Biochemist: The target is the addiction module toxin RelE from the FCB group, possibly a single domain of it: MLKLKTKWFNKWTKKNSVEDETLLAAIDNINNNLGVADLGGGLYKVRTAKTGQGKRGSYRTIVVFKKYEIAVFIYGFSKNEKDNLSNDETKYFKKLAKDLLAIDNEEYQRMIKLEEFINIKV

The starting nanobody, numbered sequentially, is: QVQLQESGGGLVQAGGSLRLSCAASGTTIRYYMSGWYRQAPGKEREFVATIFRKSSTDYADSVKGRFTISRDNAKNTVYLQMNSLKPEDTAVYYCAVNKIASPPFLYWGQGTQVTVSS

A model of the two together, with the target as the first chain:
């Protein structure tokens, strides 16, 4: 299973002190339907904690997910900034999810080499 | 640096046709989702059409069956064929390319005016 961040999301995680271990836990939560909202089309909103800040979920992340195949973190926001995505944002992210879920492994590996996707360290 | 150049807009009578072009530089569009959006006077920018990197397409209900998005990877260009044009199609049309590395994820052209007279 591929576990990826977009380049923008990787920068966002560094700014917000969100470690790869936290992202791995968020993927497990999607698999177990814990603290997630299924937005449809393989798109999930996931409660995500700031690393080193205890158990409180300070953030929400947007994840393109297909079980056994791929997880791609594409967006993140703090609860202080907004409670949810707008309808237009959701529609856009669903199109992006459809596009990403159609990519084969060769295209993913090319995008990783170009650093448009970044592996989440296990 | 991504740059998008739209062309092919103009004035056309209702029932007519136009073909819009969007030439891209600074990116290879076959690797990304591309689309067309439009903005009528006094309205929000709205979705028109998308071509996915695997060449499937999606359309707004208002244009489905009349408009066709296509892509020429060799020319690095996206097209919008607009048939059976209506006065309601009058707008500035914008090309967009989704580089998934950044939100909001789209690079935009400068726009091209389409005016459909009754």
């Amino acid at each position: 299973m591929l576990k990826l961040k977009t380049k923008w999301f990787n920068k966002w995680t560094k700014k917000n002190s969100v470690e790869d271990e936290t992202l791995l836990a968020a993927i497990d939560n999607i698999n177990n339907n814990l603290g997630v909202a299924d937005l449809g089309g393989g798109l999930y909103k996931v409660r995500t904690a700031k690393t080193g800040q205890g158990k409180r979920g300070s953030y929400r992340t947007i994840v393109v997910f297909k079980k056994y195949e791929i997880a791609v973190f594409i967006y993140g926001f703090s609860k202080n900034e907004k409670d949810n995505l707008s309808n237009d944002e959701t529609k856009y992210f669903k199109k992006l999810a459809k596009d990403l879920l159609a990519i084969d492994n060769e295209e993913y590996q090319r995008m990783i080499k170009l650093e448009e996707f970044i592996n989440i360290k296990v | 640096q991504v740059q998008l150049q739209e062309s092919g807009g103009g004035l056309v009578q209702a029932g007519g046709s136009l073909r819009l072009s969007c030439a891209a530089s600074g990116t290879t569009i076959r690797y990304y989702m591309s689309g067309w959006y439009r903005q009528a006077p006094g309205k929000e920018r709205e979705f028109v059409a998308t071509i996915f990197r695997k060449s499937s397409t999606d359309y707004a209900d208002s244009v489905k069956g009349r408009f066709t998005i296509s892509r020429d990877n060799a020319k690095n260009t996206v097209y919008l064929q607009m048939n059976s044009l209506k006065p309601e199609d009058t707008a500035v049309y914008y090309c967009a390319v989704n580089k998934i590395a950044s939100p909001p994820f789209l690079y935009w052209g400068q726009g091209t005016q389409v005016t459909v007279s009754s």

Structural biologist: All structures and effects on binding here are computed predictions, plausible guesses rather than measurements.

Biochemist: The first trial makes Y31→F in the binder's CDR1 and L106→I in CDR3. Is that predicted to strengthen or weaken binding?

Structural biologist: To weaken it, so the start remains the working design. F31 still rests against target R110, and I106 against target Y92. However, binder N98 loses its hydrogen bond to Y92 and merely packs there. That may be the cost, though neither edit can be singled out.

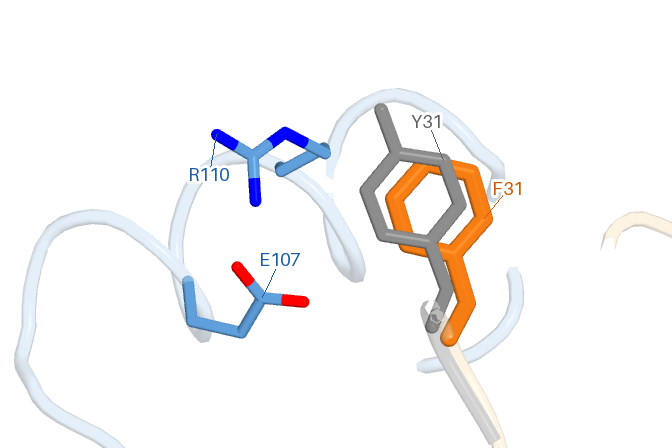
Y31→F near target E107 and R110, with the old side chain gray, the new one orange and target residues blue. The close-ups each come from a single predicted structure, whose polar contacts are dashed; the discussion ignores those that don't recur across predictions.

Biochemist: With F52→E in CDR2 and P103→A in CDR3, does the binder lose or gain predicted affinity?

Structural biologist: It loses a great deal, and no reliable complex emerges. Binder F52 lies across target K95, K98 and D99, while P103 sits against target W8 and Y75. Both edits remove nonpolar surface, and the glutamate may also repel D99.

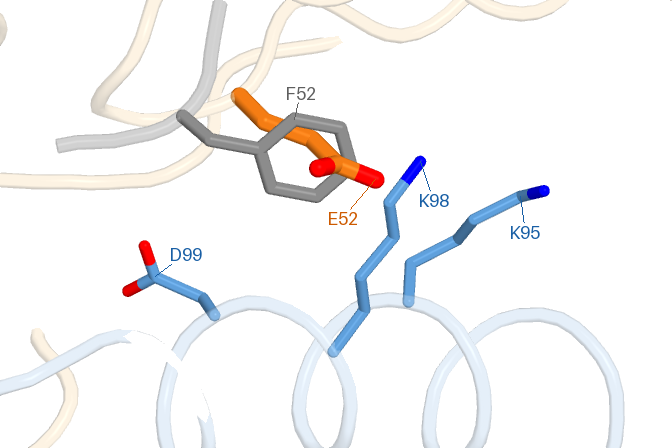
F52→E beside target K95, K98 and D99.

Biochemist: Does S56→R in CDR2 make the binder stick better?

Structural biologist: No, predicted binding is far worse, with no dependable pose. Binder S56 only grazes target K98. Arginine brings bulk and positive charge toward that lysine, so repulsion or crowding is a likely cause.

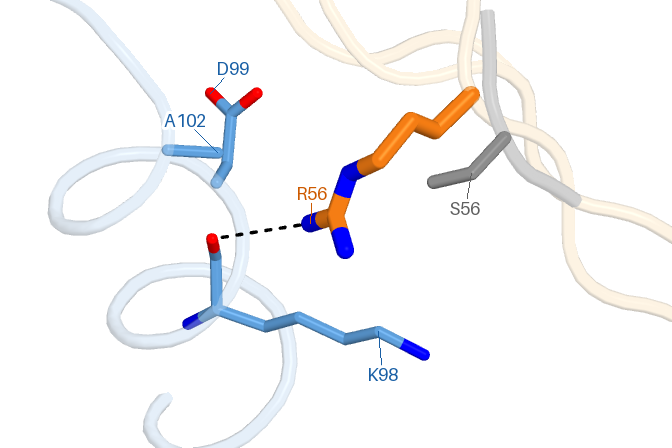
S56→R near target K98, D99 and A102.

Biochemist: Does binding survive M33→R in CDR1 together with F52→D?

Structural biologist: No, it is predicted to weaken sharply, and the binder cannot be placed with confidence. Its M33 packs against target K95, L96 and D99, sharing that helix with F52. Two charged side chains probably make poor substitutes for this nonpolar cover.

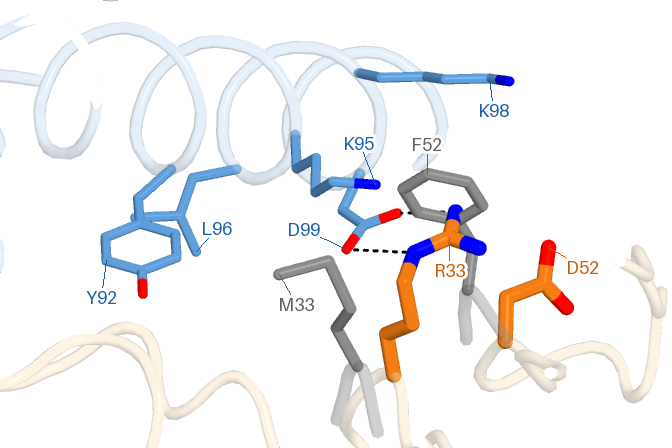
M33→R and F52→D by target Y92, K95, L96, K98 and D99.

Biochemist: Do F52→Y and P103→L give the target a stronger partner?

Structural biologist: Yes, a stronger one in the prediction, and this becomes the working design. Y52 keeps the ring against target K95, K98 and D99. L103 still touches target W8 but no longer Y75, and binder D58 moves its salt bridge from K95 to K98. These contacts don't reveal the source of the gain.

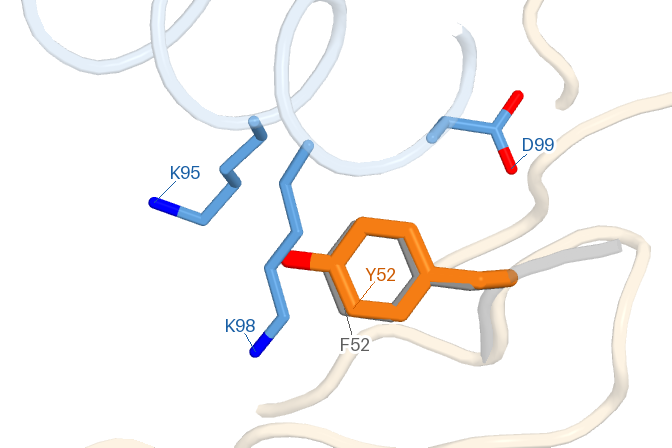
F52→Y beside target K95, K98 and D99.

Biochemist: Are Y52→E and R53→H, both in CDR2, predicted to strengthen or weaken binding?

Structural biologist: To weaken it greatly, leaving no trustworthy pose. Besides the ring at 52, the binder gives up R53, which packs on target D99 and I103 and holds D99 through a backbone hydrogen bond and a salt bridge. Histidine is shorter and mostly neutral, so either edit could be responsible.

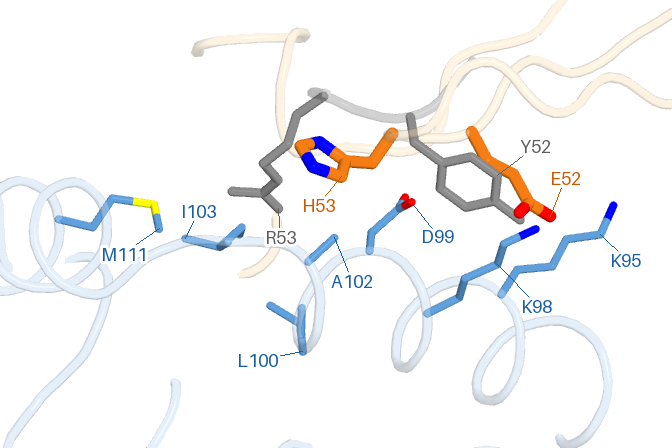
Y52→E and R53→H near target K95, K98, D99 and I103.

Biochemist: Does A101→S in CDR3 lose or gain affinity?

Structural biologist: It gains predicted affinity, and the working design takes it up. Binder A101 packs against target K7 and E116 and makes a backbone-to-backbone hydrogen bond with W8, whereas serine only brushes K7 and W8. Binder D58 returns from target K98 to K95, and binder M33 stops packing on D99. The contacts don't explain the improvement.

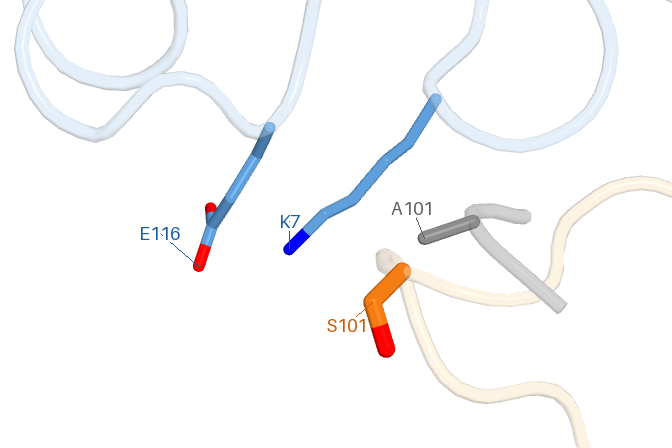
A101→S near target K7 and E116.

Biochemist: Does R53→L make the binder stick better?

Structural biologist: No, modelled binding gets worse. Leucine keeps the backbone hydrogen bond to target D99 and the contact with I103, and adds L96 and L100, while binder M33 loses touch with L96. The extra hydrophobic packing may not make up for removing a positive charge near acidic D99 and E107.

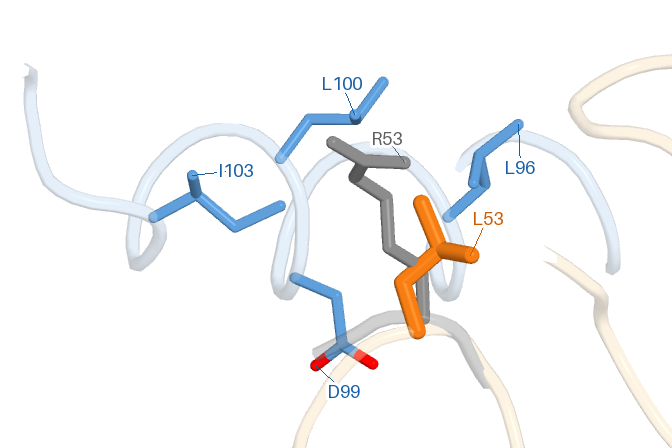
R53→L among target L96, D99, L100 and I103, with the old binder laid onto the new pose.

Biochemist: Does binding come through Y52→L and the CDR3 edit P104→S intact?

Structural biologist: No, the prediction is much weaker, without a convincing complex. Binder P104 nestles against target I74, Y75 and F93, and its backbone hydrogen-bonds to Y92. Serine is more polar and flexible, and leucine lacks the flat face of Y52. Both plausibly hurt, but their effects can't be separated.

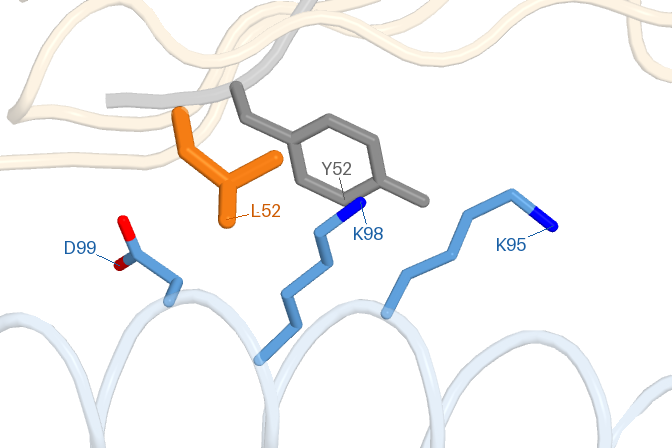
Y52→L beside target K95, K98 and D99.

Biochemist: Does S56→P give the target a stronger partner?

Structural biologist: No, a weaker one is predicted. Proline, like serine, hardly reaches target K98, although binder S55 now packs on that lysine and D58 forms a salt bridge to it. Binder K54 loses target A102, and binder N98 loses its hydrogen bond to Y92. Proline's rigid backbone may shift the fit.

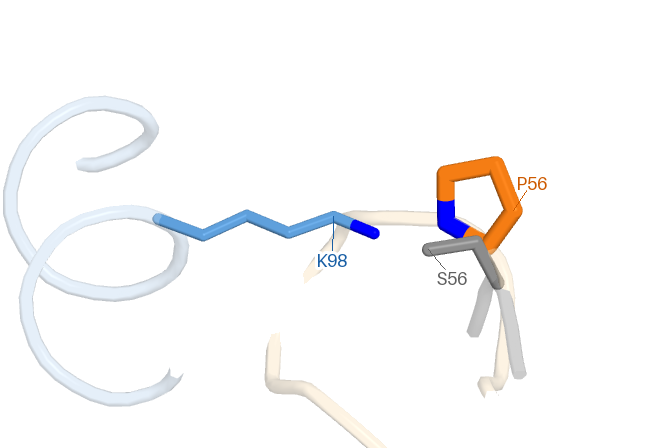
S56→P near target K98.

Biochemist: Is R53→K predicted to strengthen or weaken binding?

Structural biologist: Neither; it stays about the same, and the working design keeps arginine. Lysine preserves the backbone hydrogen bond to target D99 and the packing on I103, and forms a salt bridge with E107. Set beside leucine, this suggests that a long, positive side chain suits the spot.

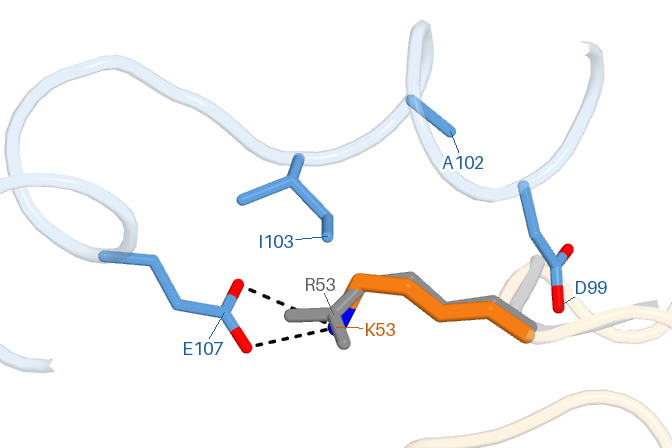
R53→K near target D99, A102, I103 and E107.

Biochemist: With Y32→F in CDR1 and Y52→N, is affinity lost or gained?

Structural biologist: Predicted affinity falls steeply, and the pose becomes uncertain. Binder Y32 only skims target D99, I103, M111 and F117, and phenylalanine keeps its ring. Asparagine removes the ring lying on target K95, K98 and D99, making it the likelier culprit, though it isn't tested alone.

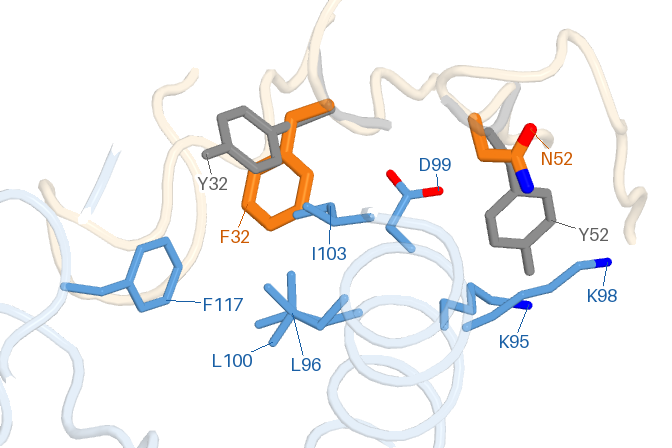
Y32→F and Y52→N near target K95, K98, D99, I103 and F117, with the variant laid onto the earlier design's pose.

Biochemist: Do Y31→R and S56→D make the binder stick better?

Structural biologist: Yes, predicted binding improves, and both enter the working design. Binder Y31 has by now no consistent contact, and arginine just reaches target E107. D56 turns a glancing touch with target K98 into a salt bridge, and binder R53 gains packing on D99. Charge matching would fit the poor showing of arginine at 56, but the gain belongs to the pair.

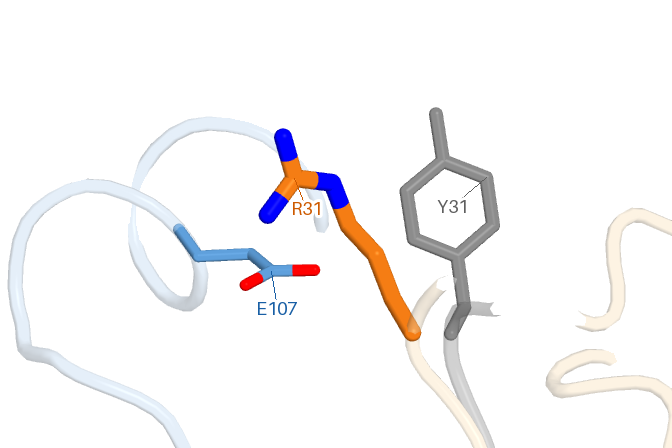
Y31→R near target E107.

Biochemist: Does binding survive Y52→F intact?

Structural biologist: Yes, it is predicted to be about unchanged, and tyrosine stays. Phenylalanine covers the same target residues, K95, K98 and D99, so the hydroxyl seems dispensable. That hints that P103→L drove the earlier gain, albeit in a different background.

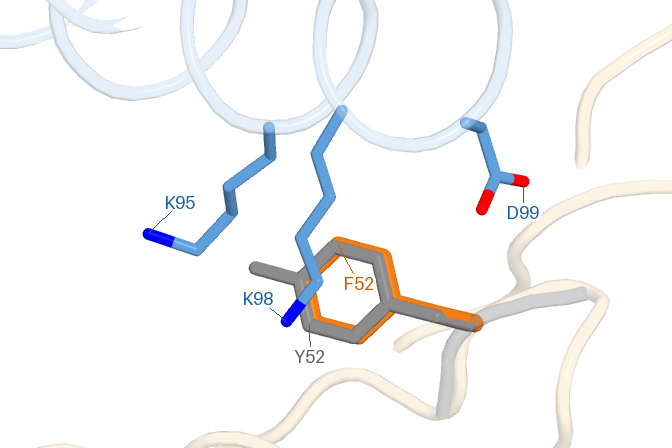
Y52→F beside target K95, K98 and D99.

Biochemist: Does Y52→F with I100→V in CDR3 give the target a stronger partner?

Structural biologist: No, an equivalent one in the prediction, so the working design stands. The ring at 52 keeps its contacts. Binder I100 packs against target M111, E116 and F117; the shorter valine lets go of M111 at no evident cost.

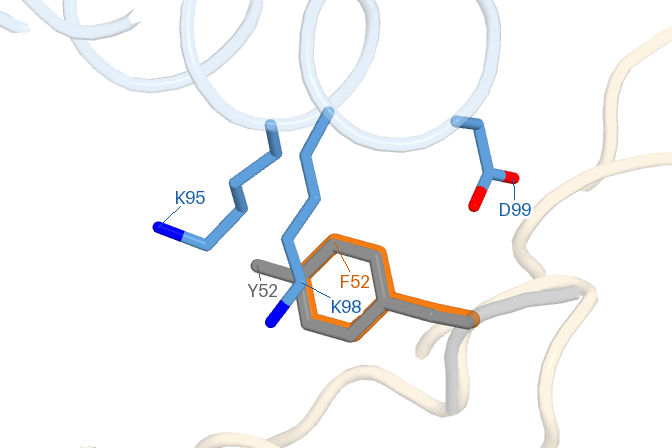
Y52→F against target K95, K98 and D99.

Biochemist: Is Y52→F with N98→K in CDR3 predicted to strengthen or weaken binding?

Structural biologist: To weaken it drastically, with no credible pose. Since Y52→F alone is neutral, the evidence points to N98→K. Binder N98 hydrogen-bonds to target Y92, and a long, charged lysine probably cannot fit that role.

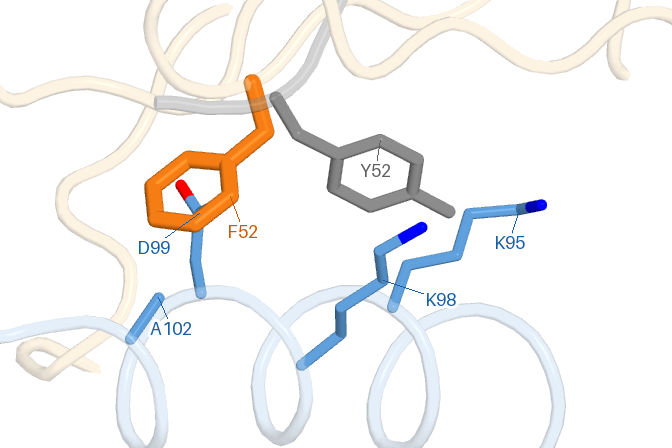
Y52→F near target K95, K98, D99 and A102, with the variant laid onto the earlier design's pose.

Biochemist: Does the binder lose or gain affinity with D58→I in CDR2 plus N98→K?

Structural biologist: It loses heavily in the prediction, again without a well-defined complex. Isoleucine cannot replace binder D58's salt bridge to target K95. But N98→K appears damaging enough already, so the cost of D58→I is unknown.

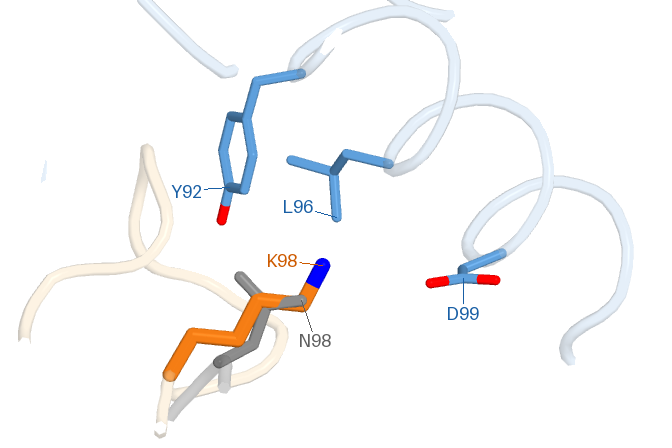
N98→K near target Y92, L96 and D99.

Biochemist: Which design comes out best overall?

Structural biologist: The one carrying Y31→R, F52→Y, S56→D, A101→S and P103→L. It is predicted to bind far better than the start, with a confidently modelled interface. Its sequence is: QVQLQESGGGLVQAGGSLRLSCAASGTTIRRYMSGWYRQAPGKEREFVATIYRKSDTDYADSVKGRFTISRDNAKNTVYLQMNSLKPEDTAVYYCAVNKISSLPFLYWGQGTQVTVSS

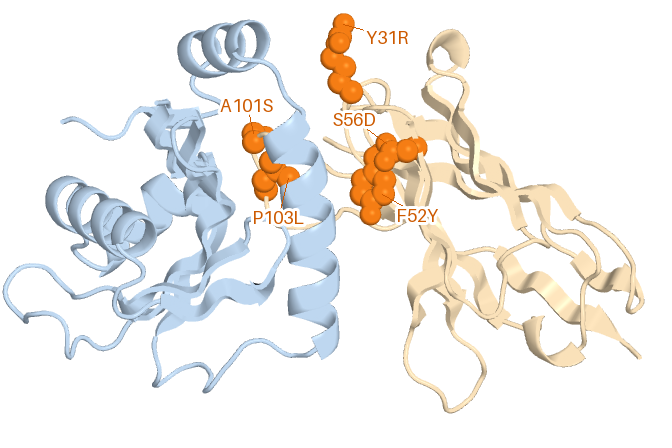
The final complex, with the target pale blue, the binder pale orange and side chains that differ from the start as orange spheres.

Biochemist: What does this target want from a binder?

Structural biologist: The predictions favor nonpolar cover along the target helix bearing Y92, K95, L96, K98 and D99, edged with complementary charges. Binder M33, framework F47 and an aromatic ring at 52, phenylalanine or tyrosine, supply that cover. Aspartates at binder 56 and 58 meet target K98 and K95. Arginine or lysine at 53 suits target D99 and E107.

In CDR3, they favor keeping N98 for its hydrogen bond to target Y92, with isoleucine or valine at 100 against F117 and serine at 101. Hydrophobic residues follow: binder L103 on target L96, P104 on I74, Y75 and F93, F105 on W8 and Y75, and L106 on Y92.

They disfavor arginine or proline at binder 56, leucine at 53 and lysine at 98. Every variant lacking an aromatic ring at 52 is also predicted to bind far worse, although each carries a second edit.